# Mutating a minibinder against a Bacillota tyrosine phosphatase domain

The surface covered by the binder lies near the C-terminus of the target, a tyrosine specific protein phosphatases domain-containing protein from Bacillota. It consists of helices and a connecting loop, where aromatic and aliphatic side chains mix with polar and acidic ones.

Target sequence: MNVKIYSKKAIEELLNKADRLENTAVISFYDPPNVGSGRAKPVDYKGKTDMLFQVAVNDIDIEVLSEYGFTFESFFTEAEELAEFIKEAHSKNMDIICQCEYGQSRSAACAAAILEFYEKNGISIFADYRYYPNQVIFNKIYDALIK

Starting binder, 76 residues: MPRRPGESRTERRERILHALEDELEDYFENGEEPDFEEFMDAFAEEALDPDDPDDREFKRDLYEMGRGWYDRFRRQ

Folding the sequences together gives this model.
């Protein structure tokens, strides 16, 4: 099982070149609608993947959760469903793509949790200067996986 | 843990993370359960340079991975 991290730009370039992602489960994080003035358009994976988990979650972290009205418990409650999705993908011997807007924080946290749980190799993500894994998302996915 | 001659900054981060994992695992294999914050504060004080901006940034990742390992080893 290979785990890869993509930004929105990088995955859209790949999807433009490929007819579909063979034997691949995709985990896609996007910003909730109406946050900021930006284009909160999730990547369109229609017809491109075997399995898709696509979730709206802010790229905020432990320092500012309370300022946004969240507790650790109330933020990213989809983590348990995501863990079930990950385990299903693993049982089917699928590759996993973790994608978020910039490919640096939310998707890196997810990839780190998967790699740590299955391969004891979350270190490869946490040591890499390209990535700034979101702490809450990492811990919630990892906690859900080890249940 | 100063950087070794020829070691990249990424390689140093990996070495620190591996050391943390090994030390936590050793405690739990010996039937001990250290207090998480006390252990991590002592480990970070020894492993990281508080005057190095890179280490100040890395400290958060270190505690994040440490929490994950601590919780896993405690359950075993």
């Amino acid at each position: 099982m290979n785990v890869k991290i993509y930004s929105k730009k990088a995955i859209e370039e790949l999807l433009n070149k490929a007819d579909r992602l063979e034997n691949t489960a995709v985990i896609s994080f996007y910003d909730p609608p109406n946050v900021g003035s930006g284009r909160a358009k999730p990547v369109d994976y229609k017809g491109k993947t075997d399995m898709l988990f696509q979730v709206a979650v802010n790229d905020i972290d432990i320092e500012v959760l309370s300022e946004y009205g969240f507790t650790f418990e109330s933020f990213f409650t989809e983590a348990e469903e995501l863990a079930e999705f990950i385990k299903e993908a693993h049982s089917k011997n699928m590759d996993i793509i973790c994608q978020c807007e910039y490919g640096q924080s939310r998707s890196a946290a997810c990839a780190a949790a998967i790699l740590e749980f299955y391969e004891k190799n979350g270190i490869s993500i946490f040591a890499d200067y390209r990535y700034y894994p979101n702490q809450v998302i990492f811990n919630k996915i990892y906690d859900a996986l080890i249940k | 843990m100063p950087r070794r001659p020829g070691e990249s900054r990424t390689e140093r981060r990996e070495r620190i993370l591996h050391a943390l994992e090994d030390e936590l695992e050793d405690y739990f294999e010996n039937g001990e359960e250290p207090d998480f914050e006390e252990f991590m504060d002592a480990f970070a004080e020894e492993a990281l340079d508080p005057d190095d901006p890179d280490d100040r940034e890395f400290k958060r990742d270190l505690y994040e991975m440490g929490r994950g390992w601590y919780d896993r080893f405690r359950r075993q």

All structures and outcomes here come from computational prediction, and none has been tested experimentally. Each round mutates the baseline, the best design so far, and is compared with it. Mutated positions always belong to the binder. The starting design has no reliable docked pose, so its residues cannot be assigned contacts.

## 1. R13->Y and E64->L

R13 in helix 1 and E64 in helix 3 both trade their charge for a more hydrophobic side chain. The pair is expected to hurt. The pose remains uncertain, and the starting design stays the baseline.

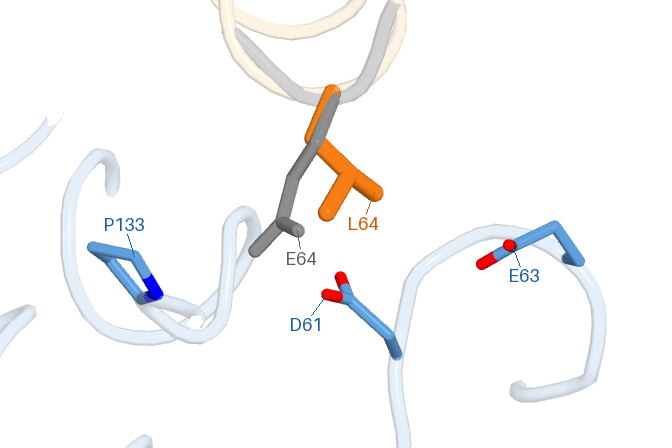
E64->L near target D61, E63 and P133, with the old binder overlaid on the new pose (old side chain gray, new orange, target residues blue). Each close-up shows one of several predicted models, with close polar atoms joined by dashes; a bond that most other predictions lack is treated as absent in the text.

## 2. T10->I

In helix 1, T10->I keeps a branched side chain but removes its hydroxyl. Predicted affinity decreases, with no dependable pose to show why.

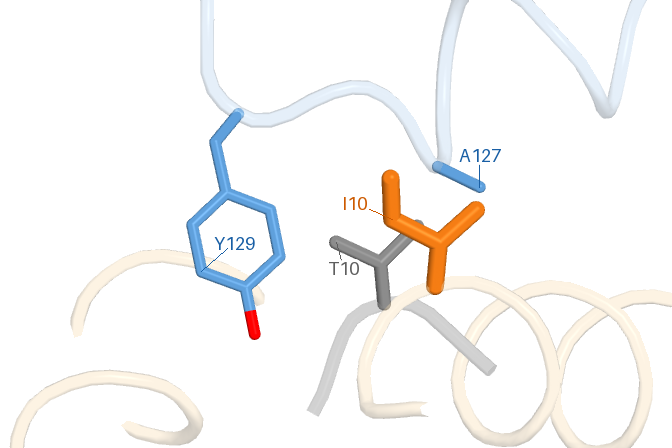
T10->I beside target A127 and Y129.

## 3. D54->Y and M65->K

Helix 3 exchanges an acid for an aromatic ring and a hydrophobic methionine for a positive charge. This variant underperforms in silico. Its placement is unresolved, and neither mutation can be singled out.

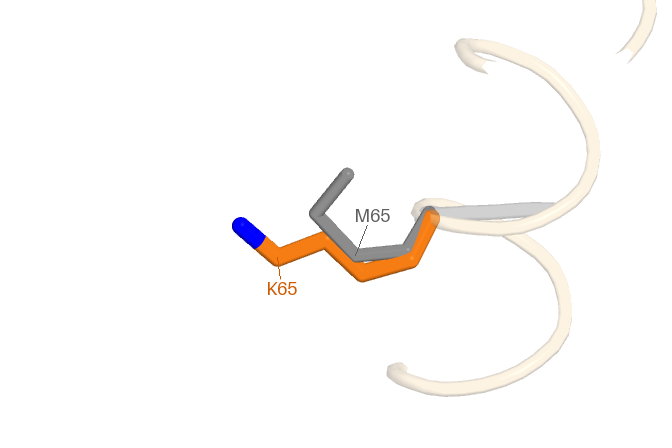
M65->K, old binder overlaid on the new pose, with no target residue near enough to draw.

## 4. E14->L and L17->I

Helix 1 loses an acid at position 14, while the branch in side chain 17 moves closer to the backbone. Together the mutations are predicted to impair binding, and no clear interface forms.

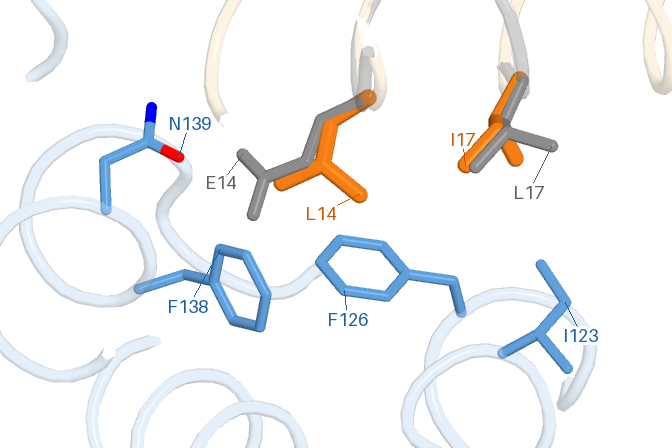
E14->L and L17->I with target I123, F126, F138 and N139, old binder overlaid on the new pose.

## 5. G68->E

A glycine in helix 3 acquires an acidic side chain. The design is predicted to bind worse. Glutamate generally suits a helix better than glycine, but it brings no settled pose here.

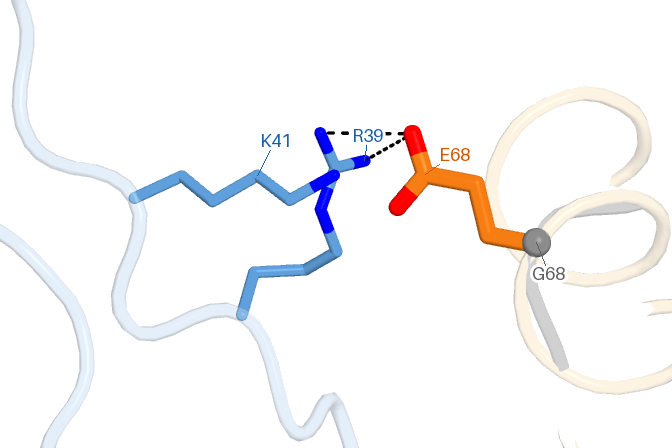
G68->E near target R39 and K41, old binder overlaid on the new pose.

## 6. L17->V and D54->N

L17->V shortens a hydrophobic side chain in helix 1, and D54->N neutralizes an acid in helix 3. Predicted affinity falls, and the docking is too uncertain to interpret.

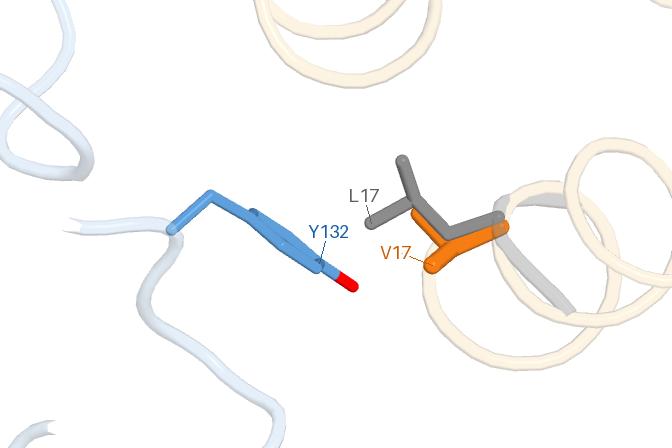
L17->V with target Y132, old binder overlaid on the new pose.

## 7. R9->E

R9->E reverses a charge in helix 1. The reversal is expected to hurt, although no trustworthy contacts are available to explain it.

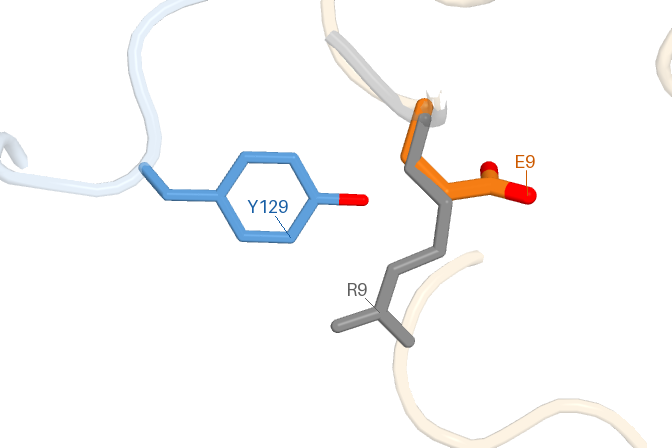
R9->E beside target Y129.

## 8. R9->D

The same arginine becomes the shorter acid, aspartate. This also underperforms in silico, without a defined pose. With either acid, the loss could reflect the new charge or the missing arginine.

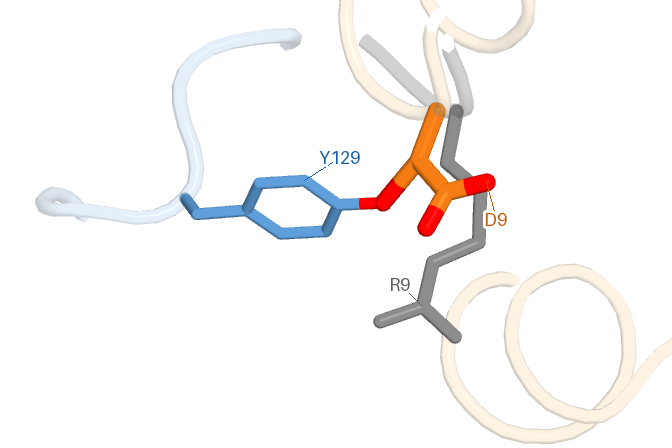
R9->D beside target Y129.

## 9. L17->V and R60->M

Valine at position 17 is now paired with an uncharged methionine in place of R60 in helix 3. The combination is predicted to impair binding and leaves the pose unsettled. Every variant altering L17 so far has fared worse, but always with a second mutation.

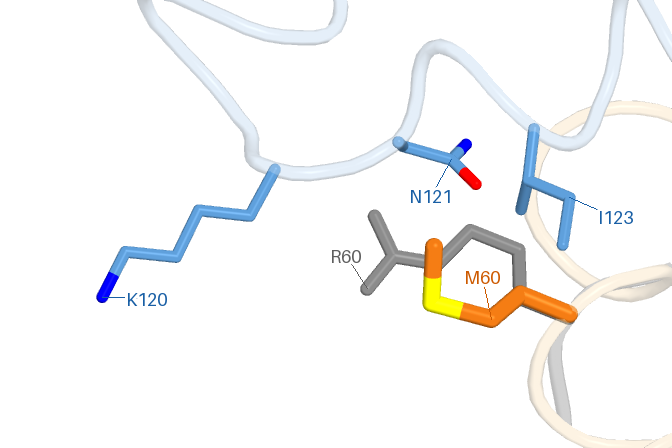
R60->M near target K120, N121 and I123, old binder overlaid on the new pose.

## 10. E57->Y and R72->Y

Two oppositely charged residues in helix 3 become tyrosines. The variant is predicted to bind worse, and the added rings yield no reliable interface.

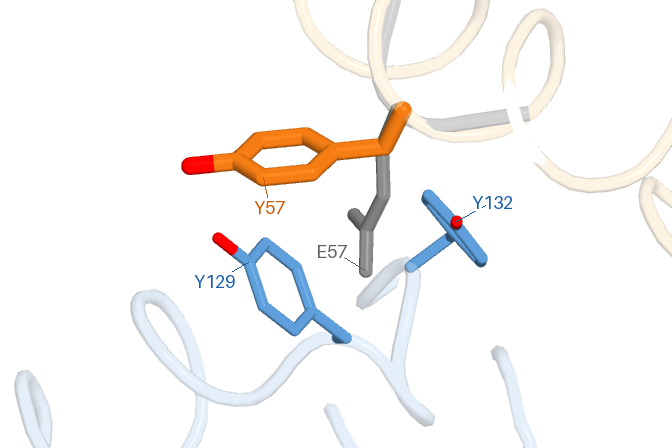
E57->Y with target Y129 and Y132, old binder overlaid on the new pose.

## 11. R67->M

R67->M removes a positive charge from helix 3 while keeping a long, flexible side chain. Predicted affinity is essentially unchanged. M67 makes no consistent contact with the target, and the mutation is not kept.

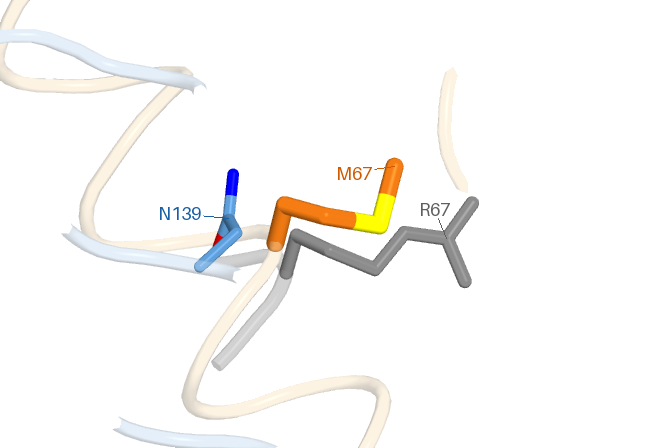
R67->M near target N139.

## 12. E14->D and R72->Y

The acid at position 14 is shortened, and R72 again becomes tyrosine. These mutations are expected to hurt. With no firm pose, the cause is unclear, and the starting design remains the baseline.

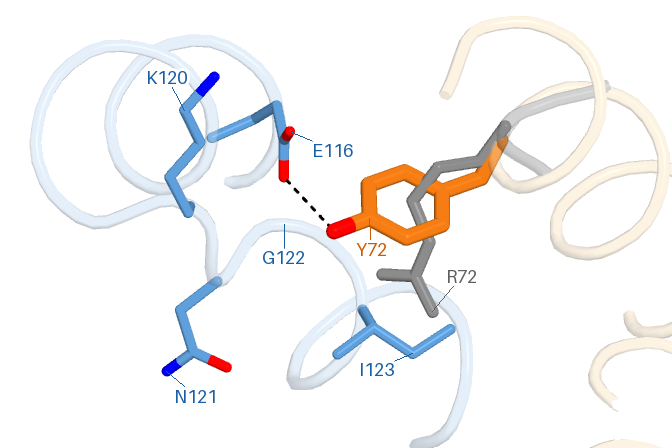
R72->Y near target E116, K120, N121, G122 and I123, old binder overlaid on the new pose.

## 13. M65->Y

In helix 3, the flexible M65, which has no assignable contacts, gives way to an aromatic ring. Predicted affinity increases greatly, and this design becomes the baseline. The binder now has a defined pose, with Y65 resting against target I123 and F126. A broad, rigid ring probably covers this hydrophobic patch better than methionine does. Lysine would suit the patch poorly, consistent with round 3, though that round included another mutation.

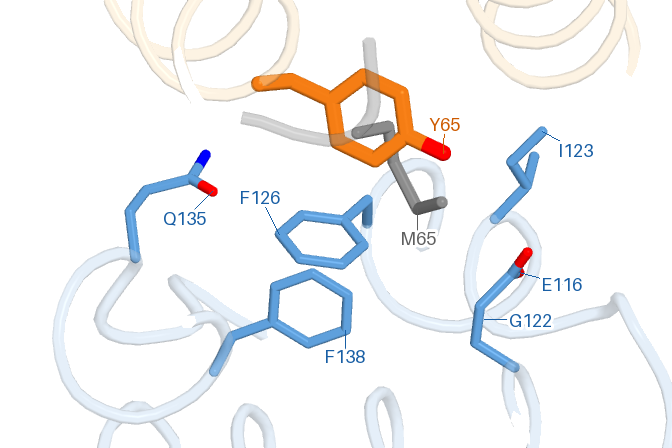
M65->Y among target E116, G122, I123, F126, Q135 and F138.

## 14. G68->I

G68, about one helical turn from Y65, only grazes target N139. Replacing it with isoleucine is predicted to improve binding, and the mutation is carried forward. I68 contacts target F126, Q135 and F138, apparently filling space that glycine leaves empty. Such aromatic surroundings should favor a hydrocarbon over the glutamate of round 5, although that was tested on an earlier baseline.

Binder E64 also gains contact with target F126 and a hydrogen bond to the Q135 backbone. The gain comes despite the loss of binder R13's hydrogen bond to target Y129 and binder R60's salt bridges to target D61 and E63.

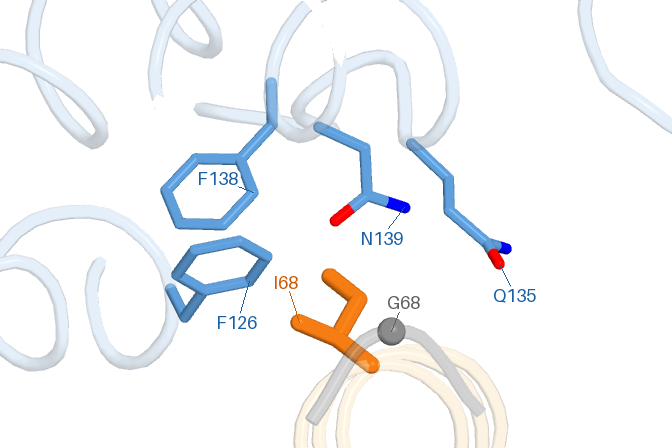
G68->I with target F126, Q135, F138 and N139.

## 15. E14->K and E64->V

E14 lies against target I123 and A127. E64 touches target F126 and Q135 and hydrogen bonds to the Q135 backbone, but sits near the like-charged target D61. The double mutant outperforms the baseline in silico and replaces it.

K14 retains both packing contacts and adds a hydrogen bond to target S124, while V64 touches only Q135. Binder E21 also no longer sits close to target E116. Relief of repulsion between acids may contribute, but neither mutation is isolated. Removing E14 or E64 did not help in rounds 4 and 1, so any benefit may depend on the replacement, its partner mutation or an established pose.

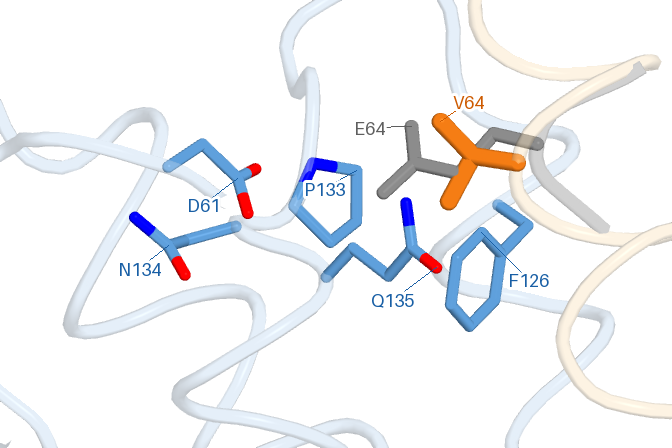
E64->V with target D61, F126, P133, N134 and Q135.

## 16. T10->I

T10 now contacts target A127, and isoleucine is tried in this setting. The variant is predicted to bind about as well as the baseline, so threonine stays. I10 extends to target D128 and Y129, while binder K14 trades packing against target I123 for S124. As in round 2, extra hydrophobicity here brings no advantage.

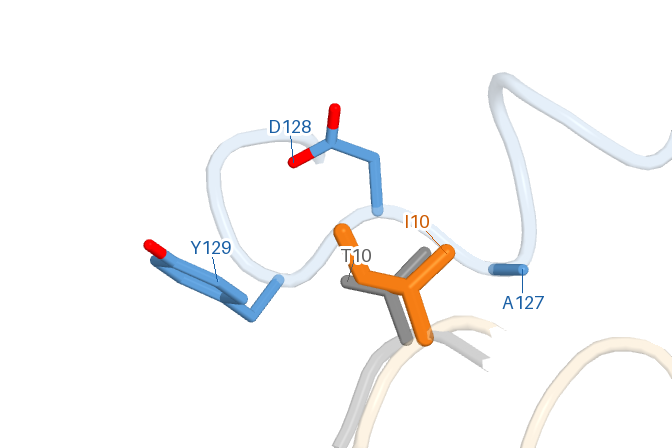
T10->I with target A127, D128 and Y129.

## 17. H18->E and R67->Q

H18 in helix 1 leans on target I123, and R67 in helix 3 just brushes target Q135. Changing both is expected to help, and both mutations enter the baseline. E18 keeps the I123 contact and Q67 settles against Q135, while binder K14 loses its hydrogen bond to target S124. A shorter, neutral amide may fit beside Q135 better than arginine, but the benefit could equally come from E18.

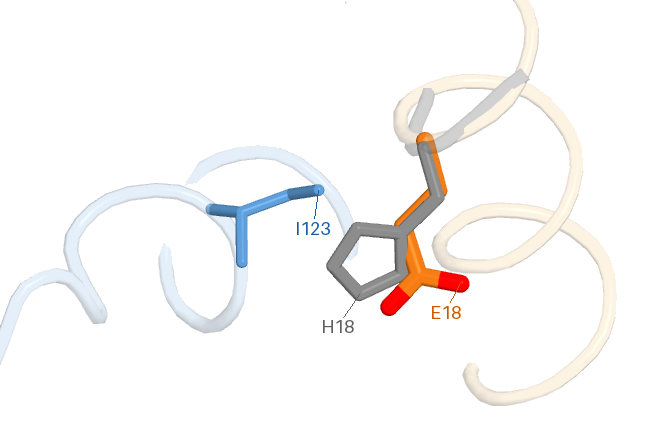
H18->E beside target I123.

## 18. R9->H

R9, which lies against target Y129, becomes the shorter, mostly neutral histidine. Predicted affinity decreases sharply, and the baseline stands. H9 finds no lasting contact and the binder shifts: T10 loses target A127, and R13 loses target A127 and Y129. Binder K14 instead hydrogen bonds to the backbone of target E119, binder E18 meets target K120, and binder E21 approaches the like-charged target E116. Arginine's reach and flat, cationic tip probably hold this end of helix 1 against the tyrosine ring, which neither histidine nor the earlier acids would reproduce.

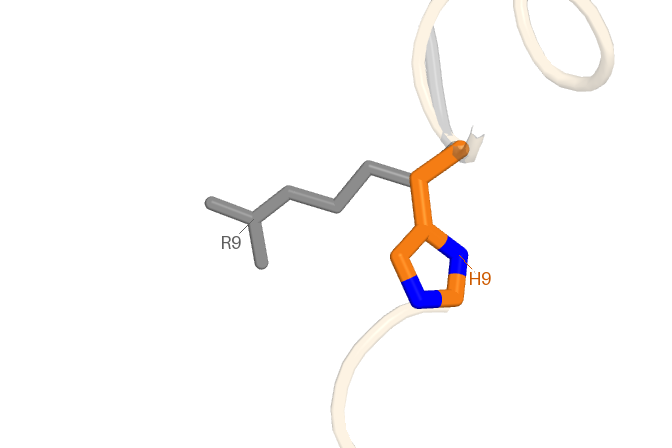
R9->H, old binder overlaid on the new pose, with no target residue within drawing range.

## 19. L17->F

L17 nestles against target I123, F126 and A127, and phenylalanine enlarges it. The variant is predicted to bind far worse and is not kept. F17 touches the same three residues, but binder K14 and E18 lose target I123. Binder E57 trades its hydrogen bond to target Y132 for simple packing, and binder D61 and V64 meet target F126. The ring seems to disturb a close fit. Isoleucine and valine also fared worse, albeit in double mutants, suggesting that leucine's particular shape matters.

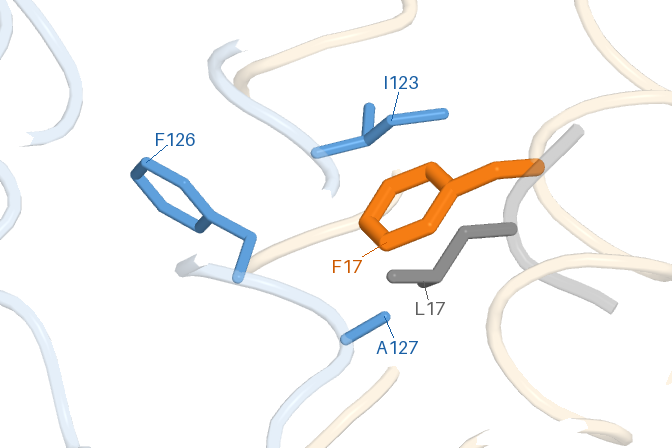
L17->F with target I123, F126 and A127.

## What the predictions favor on this target

The best design is that of round 17, carrying E14->K, H18->E, E64->V, M65->Y, R67->Q and G68->I. It has a confidently modelled interface and is predicted to bind far better than the start.

Final binder: MPRRPGESRTERRKRILEALEDELEDYFENGEEPDFEEFMDAFAEEALDPDDPDDREFKRDLYVYGQIWYDRFRRQ

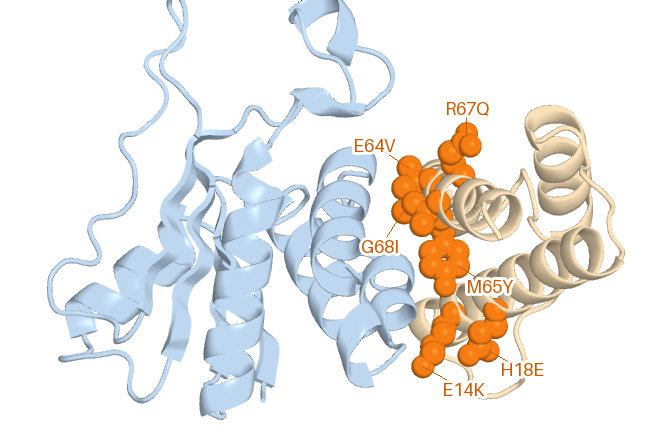
The final complex, with the target pale blue, the binder pale orange and the mutated side chains as orange spheres.

The predictions favor close hydrophobic coverage of target I123, F126, A127 and F138. On the binder, this means an aromatic ring at 65, a branched aliphatic side chain at 68 and leucine at 17. Arginine at 9, against target Y129, appears to secure the edge. Binder K14 and E18 beside target I123, and V64 and Q67 beside target Q135, are supported only as parts of double mutations.

Other modelled contacts complete the interface, though none is tested alone. Binder E57 hydrogen bonds to target Y132, which binder D61 also touches, and binder W69 rests on target E116. Binder R72 and R75 form salt bridges with target D143, and R72 also engages target N139 and Y142.

The predictions argue against replacing R9 with an acid or histidine, enlarging L17 to phenylalanine, or placing an acid at 68. Added hydrophobicity appears to pay where it fits the central patch, and offers no gain at peripheral position 10.